The binder covered a largely hydrophobic helical surface, edged by charged residues and a neighboring strand, on a Tubulin/FtsZ GTPase domain-containing protein.

Target sequence: MREIVHIQAGQCGNQIGAKFWEVISDEHGIDPTGTYHGDSDLQLDRISVYYNEATGGKYVPRAILVDLEPGTMDSVRSGPFGQIFRPDNFVFGEPLHRGRRAG

Starting minibinder, 77 residues: SSEMTKKLKELLEKFIKEYREAFKRNGGVYNEEEEKVLKKYIDKMKETVKEDDSSDSAEEFIEWLEDYLEFAVEVLQ

Here is the predicted structure of the unmutated complex.
Amino acid sequence: MREIVHIQAGQCGNQIGAKFWEVISDEHGIDPTGTYHGDSDLQLDRISVYYNEATGGKYVPRAILVDLEPGTMDSVRSGPFGQIFRPDNFVFGEPLHRGRRAG
Amino acid sequence: SSEMTKKLKELLEKFIKEYREAFKRNGGVYNEEEEKVLKKYIDKMKETVKEDDSSDSAEEFIEWLEDYLEFAVEVLQ
Repeated sequence: MREIVHIQAGQCGNQIGAKFWEVISDEHGIDPTGTYHGDSDLQLDRISVYYNEATGGKYVPRAILVDLEPGTMDSVRSGPFGQIFRPDNFVFGEPLHRGRRAG
Repeated sequence: SSEMTKKLKELLEKFIKEYREAFKRNGGVYNEEEEKVLKKYIDKMKETVKEDDSSDSAEEFIEWLEDYLEFAVEVLQ
């Protein structure tokens, strides 16, 4: 099984990432609260690769959002699927990998 | 810029749609058609960024976008 964590950094990068997870969540039957409404075992198998299952049966994207600019977190969270991201995955500071620039 | 970000979001949405359609036509197997879709949207996004900002910062952001679309392919498969 492949588990993937992706870093979204910078104002534009976080906005692009937010859009990506919006579209993917909708396609996989996951609503803005992180609740899965499908009934396909194949969807659930794919979901476990890209989402963590949290308390209450909520699915949370395997994404870390690095806030390099004021207001980026508010902008992402106010978007259509912004509440799907776990608050602990919002990080102030440099990306985890030193050699990668966050736009 | 907010205009660049808006256009990149639109390109991302179109990329996902075209990629899924190609993937479905090919029975759920990554092949030449899916790779062409990936390269097409990488190029479109590069153009969008370069039109907005030609600095060294823009080049680093373009590298991030390439990595992000490659990640997206893994999610879409």

All structures and changes in binding were computed, and none was checked by experiment. Binder helices 1 and 3 met the target around its Cys12, Ile16 and Phe20, with salt bridges to its Arg2, Lys19 and Glu27. Each mutant was built from and compared with the template, the best design up to that point.

Phe23Arg left predicted binding about the same. The original phenylalanine, in binder helix 1, had no persistent contact with the target, and the mutant could not be placed reliably. The starting design remained the template.

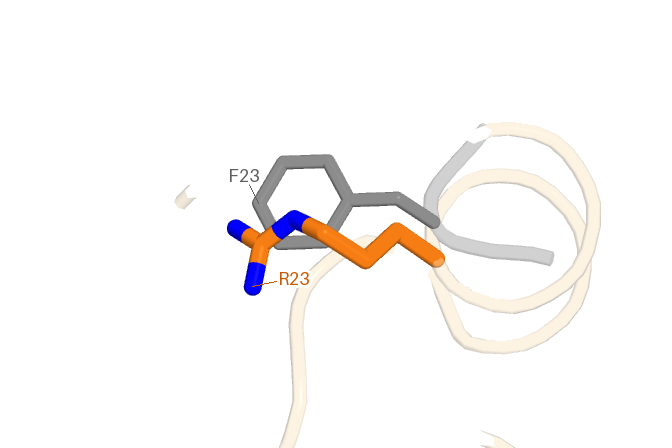
Phe23Arg, with the old side chain gray and the new one orange; target residues, blue elsewhere, are too distant to appear. Each close-up shows one of several predicted models, with close polar atoms joined by dashes; the text follows the consensus of the predictions, so the two can differ.

Thr5Val weakened predicted binding. The threonine in helix 1 had rested against target Cys12 and Gln15. Valine is similar in size but lacks the hydroxyl, so some polarity may suit this spot, although the mutant's position on the target was uncertain.

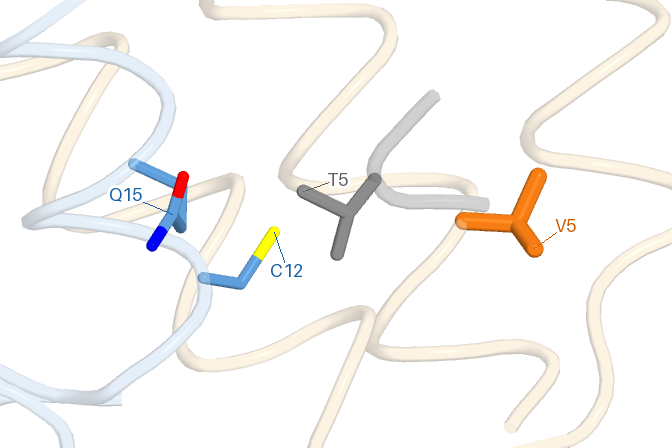
Thr5Val overlaid on the template pose, with target Cys12 and Gln15.

The predicted effect of Phe61Asn/Tyr68Gln was negative. In helix 3, Phe61 had touched target Cys12, and Tyr68 had covered target His6, Ile16, Gly17 and Phe20. Smaller, polar amides probably matched this surface poorly, but no dependable model of the complex emerged.

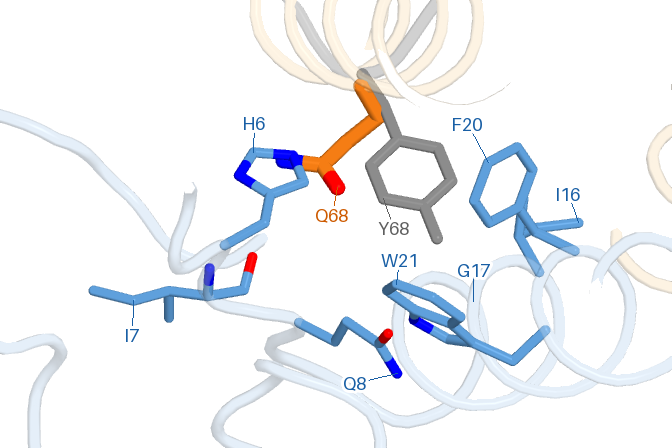
Tyr68Gln overlaid on the template pose, near target His6, Ile16, Gly17 and Phe20.

Arg20Ser/Glu74Trp was computed to be unfavorable. It removed the charges behind the salt bridges from binder Arg20 to target Glu27 and from binder Glu74 to target Arg2. Either loss could have mattered, and the new contacts were unresolved.

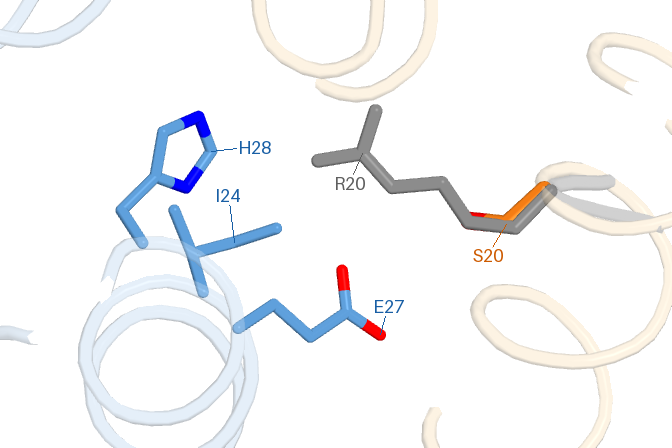
Arg20Ser overlaid on the template pose, with target Ile24, Glu27 and His28.

Lys6Gln/Asp67Asn had an essentially neutral predicted effect and was not kept. Neither original residue, in helices 1 and 3 respectively, engaged the target steadily, which may explain why their charges seemed dispensable. The mutant's binding geometry remained uncertain.

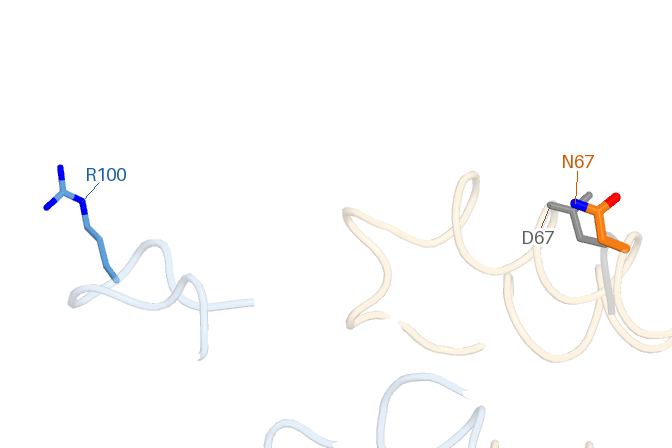
Asp67Asn beside target Arg100.

Thr5Val/Val75Leu was expected to hurt binding. Val75, near the end of helix 3, had lain against target Phe20, Ile24 and Tyr50, but the mutant had no trustworthy placement. Because Thr5Val was already unfavorable alone, the result said little about the leucine.

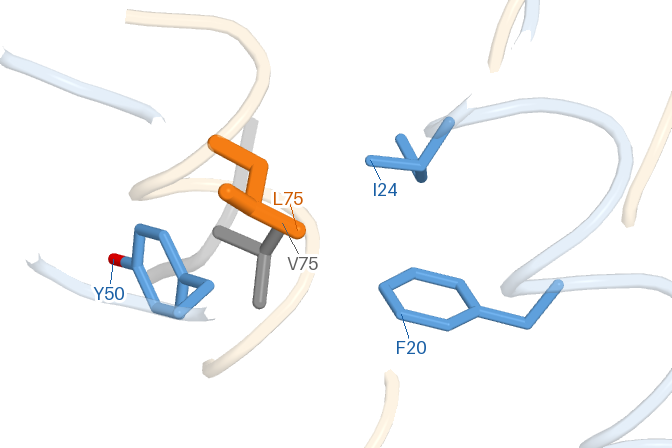
Val75Leu with target Phe20, Ile24 and Tyr50.

With Ala72Trp/Glu74Tyr, predicted binding was weaker. Binder Ala72 had sat against target Phe20, where tryptophan may have been too bulky, and tyrosine at position 74 could not preserve the salt bridge to target Arg2. Without a reliable complex, both explanations stayed tentative.

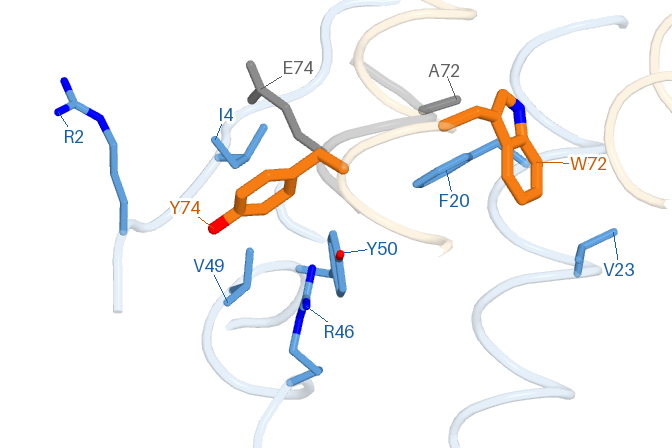
Ala72Trp/Glu74Tyr among target residues including Arg2, Phe20 and Tyr50.

Tyr68Leu/Phe71Met strengthened predicted binding and became the template. Leu68 kept only target Phe20 from the tyrosine's broad footprint. Met71 retained the phenylalanine's contacts with target His6, Phe20 and Trp21, while exchanging target Ile4 for Tyr50. Nearby, binder Trp64 gained packing against target His6 and Ile16, binder Glu74 traded its backbone hydrogen bond to target Tyr50 for a side-chain one, and binder Val75 lost target Phe20. Replacing rigid rings with smaller, more adaptable hydrophobic side chains may have let helix 3 settle better, though neither substitution was tested alone.

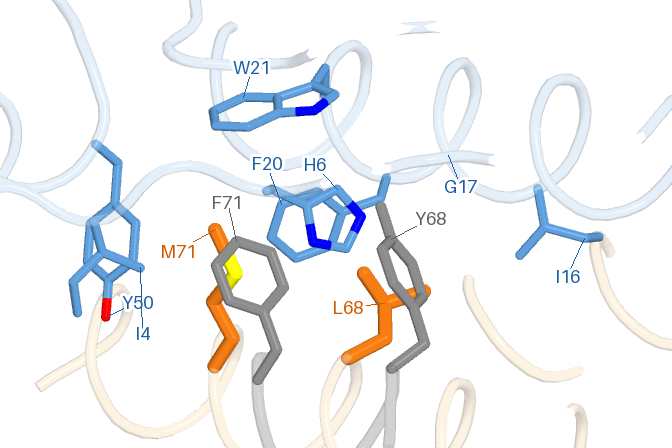
Tyr68Leu/Phe71Met facing target residues including His6, Phe20, Trp21 and Tyr50.

Thr5Lys/Asp56Glu had a strongly negative predicted effect. Binder Asp56 had made no lasting contact, whereas Thr5 had adjoined target Cys12 and Gln15. A long, charged lysine may have fitted badly there, but the substitutions were not separated and the mutant's orientation was unclear.

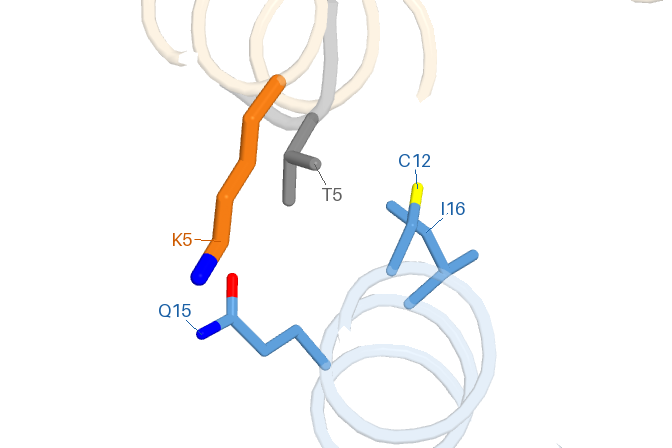
Thr5Lys overlaid on the template pose, with target Cys12, Gln15 and Ile16.

For Ile16Phe/Leu68Phe, predicted binding was much weaker. Binder Ile16 had contacted target Val23, and binder Leu68 target Phe20. Both positions stayed hydrophobic, suggesting a problem of size or shape, although no credible complex was available to show crowding.

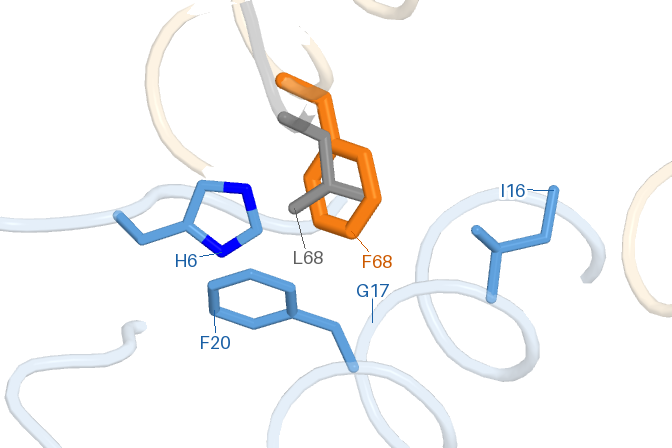
Leu68Phe with target His6, Ile16, Gly17 and Phe20.

Lys9Ser/Trp64Tyr made little difference to predicted binding, and the template was retained. Ser9 kept target Lys19 but lost Gln15. Tyr64 kept target His6 and Gly13, lost Gln8 and Ile16, and hydrogen-bonded to the backbone of Gly13 instead of Ile7. Binder Thr5 also lost target Cys12. An aromatic ring bearing a hydrogen-bond donor may have been sufficient at position 64.

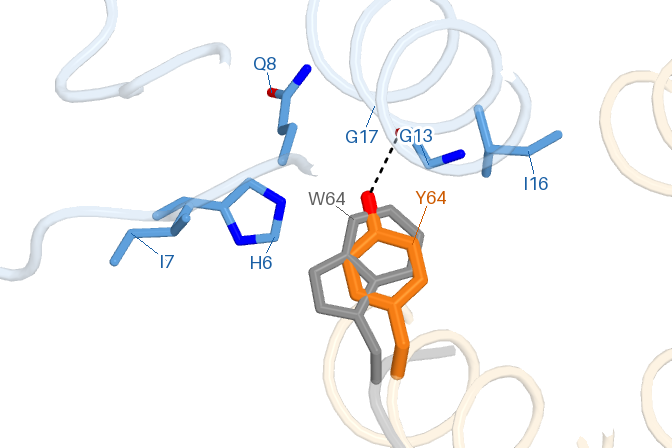
Trp64Tyr near target His6, Ile7, Gln8, Gly13 and Ile16.

Asp53Leu/Glu63Arg was computed to be favorable, and both substitutions were carried forward. Neither position 53, in a loop, nor position 63, in helix 3, held a steady target contact before or after, although binder Leu68 now reached target His6. The pair made the acidic binder less negative, but the contacts did not clearly explain the gain.

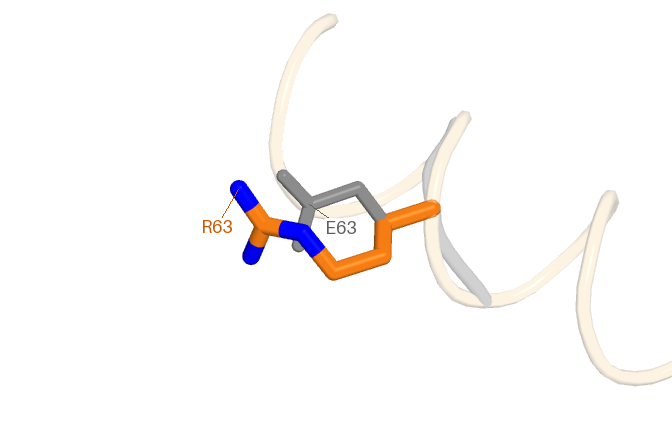
Glu63Arg, with no target residue near enough to be drawn.

Arg20Tyr/Phe61Leu gave weaker predicted binding. Tyr20 still touched target Glu27 but could not form the arginine's salt bridge, while Leu61 preserved contact with target Cys12. The salt bridge from binder Glu74 to target Arg2 also disappeared. Lost charge pairing would agree with the earlier mutant containing Arg20Ser, though the smaller side chain at position 61 may have contributed.

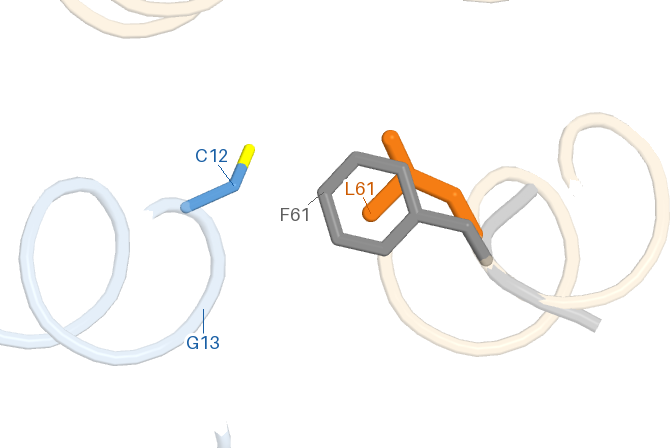
Phe61Leu beside target Cys12 and Gly13.

Val75Leu on its own had a large positive predicted effect and entered the template. Valine had packed against target Ile24, His28 and Tyr50. Leucine kept Ile24 and Tyr50, gave up the packing against His28 while retaining a backbone hydrogen bond to it, and reached target Phe20 and Ile47. Its extra length apparently filled this hydrophobic pocket more completely. In the earlier pairing, Thr5Val or the different template may have masked the benefit.

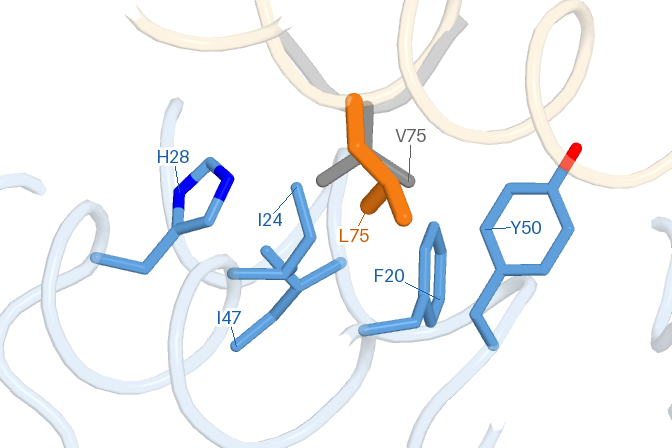
Val75Leu among target Phe20, Ile24, His28, Ile47 and Tyr50.

Leu75Tyr was expected to hurt binding severely. Tyrosine still touched target Ile24 and Tyr50, but exchanged Phe20 and Ile47 for His28 and Tyr51. The larger, flat ring with its polar tip seemed unable to occupy the recess that leucine had reached.

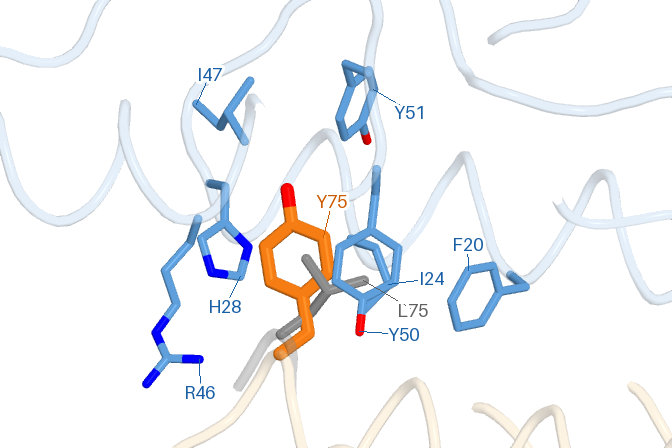
Leu75Tyr with target residues including Phe20, Ile24, His28, Ile47, Tyr50 and Tyr51.

Phe61Gln/Leu76Val was computed to be highly unfavorable. Binder Phe61 had covered target Cys12 and Ile16, and binder Leu76 had touched target Ile24. The mutant could not be positioned with confidence, but a polar residue at 61 and a shorter one at 76 plausibly reduced hydrophobic packing toward both ends of helix 3.

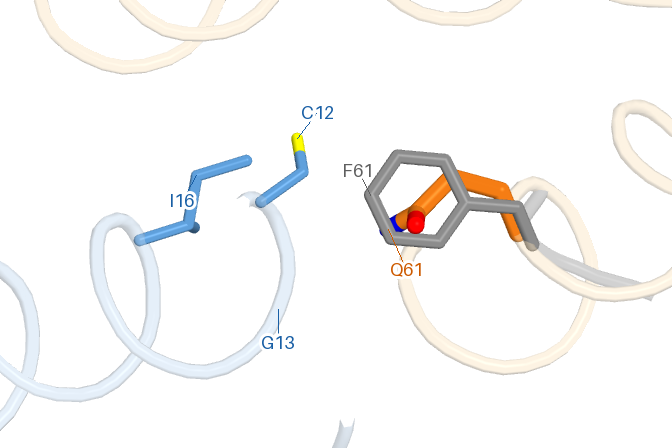
Phe61Gln overlaid on the template pose, with target Cys12, Gly13 and Ile16.

Glu74Asp/Leu76Lys made predicted binding far weaker. Asp74 preserved the glutamate's hydrogen bond and packing with target Tyr50, whereas Lys76 lost the leucine's contact with target Ile24. Binder Leu75 also lost target Phe20, and binder Gln77 its backbone hydrogen bond to target Arg46. This pattern pointed toward the lysine, without excluding a cost from the shorter acid.

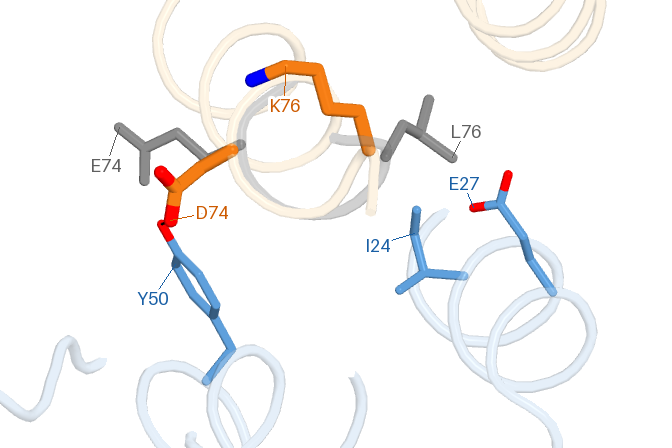
Glu74Asp/Leu76Lys with target Ile24, Glu27 and Tyr50.

The predicted effect of Met71Leu/Leu75Gln was strongly negative. Leu71 lost the methionine's contact with target Trp21. Gln75 hydrogen-bonded to target His28 and, through the backbone, to Arg46, but no longer reached Phe20 or Ile47. Binder Ala72 gained target Phe20, while binder Glu74 lost its hydrogen bond to target Tyr50. The new polar interactions apparently could not replace the lost hydrophobic packing.

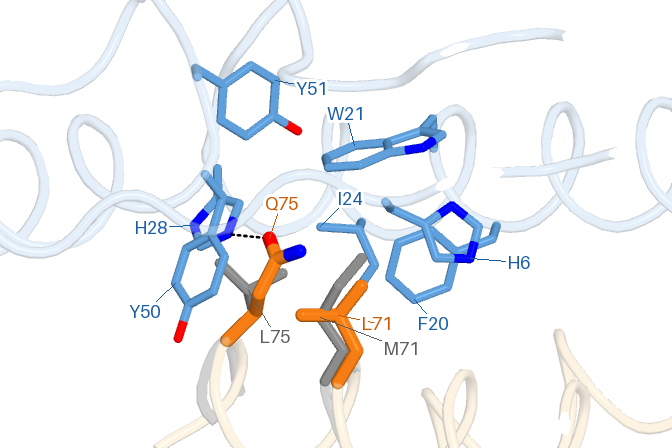
Met71Leu/Leu75Gln near target His6, Phe20, Trp21, His28 and Tyr50.

The best design overall carried Asp53Leu/Glu63Arg/Tyr68Leu/Phe71Met/Val75Leu. Its predicted binding was far stronger than that of the starting design, and its interface was modelled with confidence.

Final sequence: SSEMTKKLKELLEKFIKEYREAFKRNGGVYNEEEEKVLKKYIDKMKETVKEDLSSDSAEEFIRWLEDLLEMAVELLQ

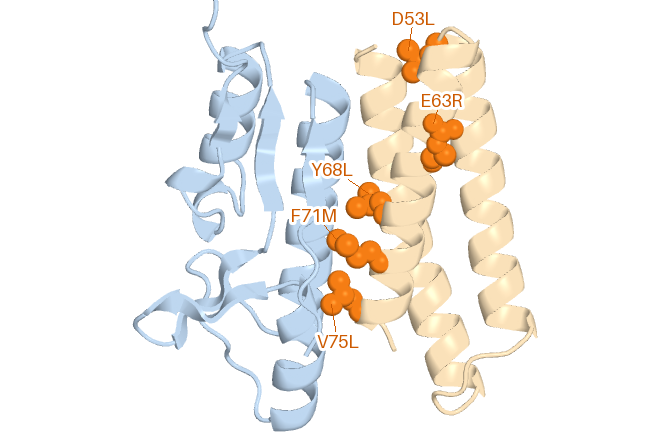
The final complex, with the target pale blue, the binder pale orange and the substituted side chains as orange spheres.

Taken together, the predictions favored medium-sized, nonaromatic hydrophobic side chains around target Phe20. The clearest case was leucine at binder position 75, which reached target Phe20, Ile24, Ile47 and Tyr50 and outperformed both valine and tyrosine. Binder Leu68 and Met71 were favored as a pair, as were Leu53 and Arg63 away from the interface. Threonine was preferred to valine at binder position 5. Combined substitutions gave less direct support for keeping binder Phe61 over target Cys12 and Ile16, a hydrogen-bonding aromatic residue at position 64, binder Leu76 against target Ile24, binder Arg20 opposite target Glu27, and binder Glu74 beside target Tyr50. The predictions disfavored mutants that put polar side chains at binder positions 61, 68, 75 or 76, or introduced bulky rings at 16, 68, 72 or 75.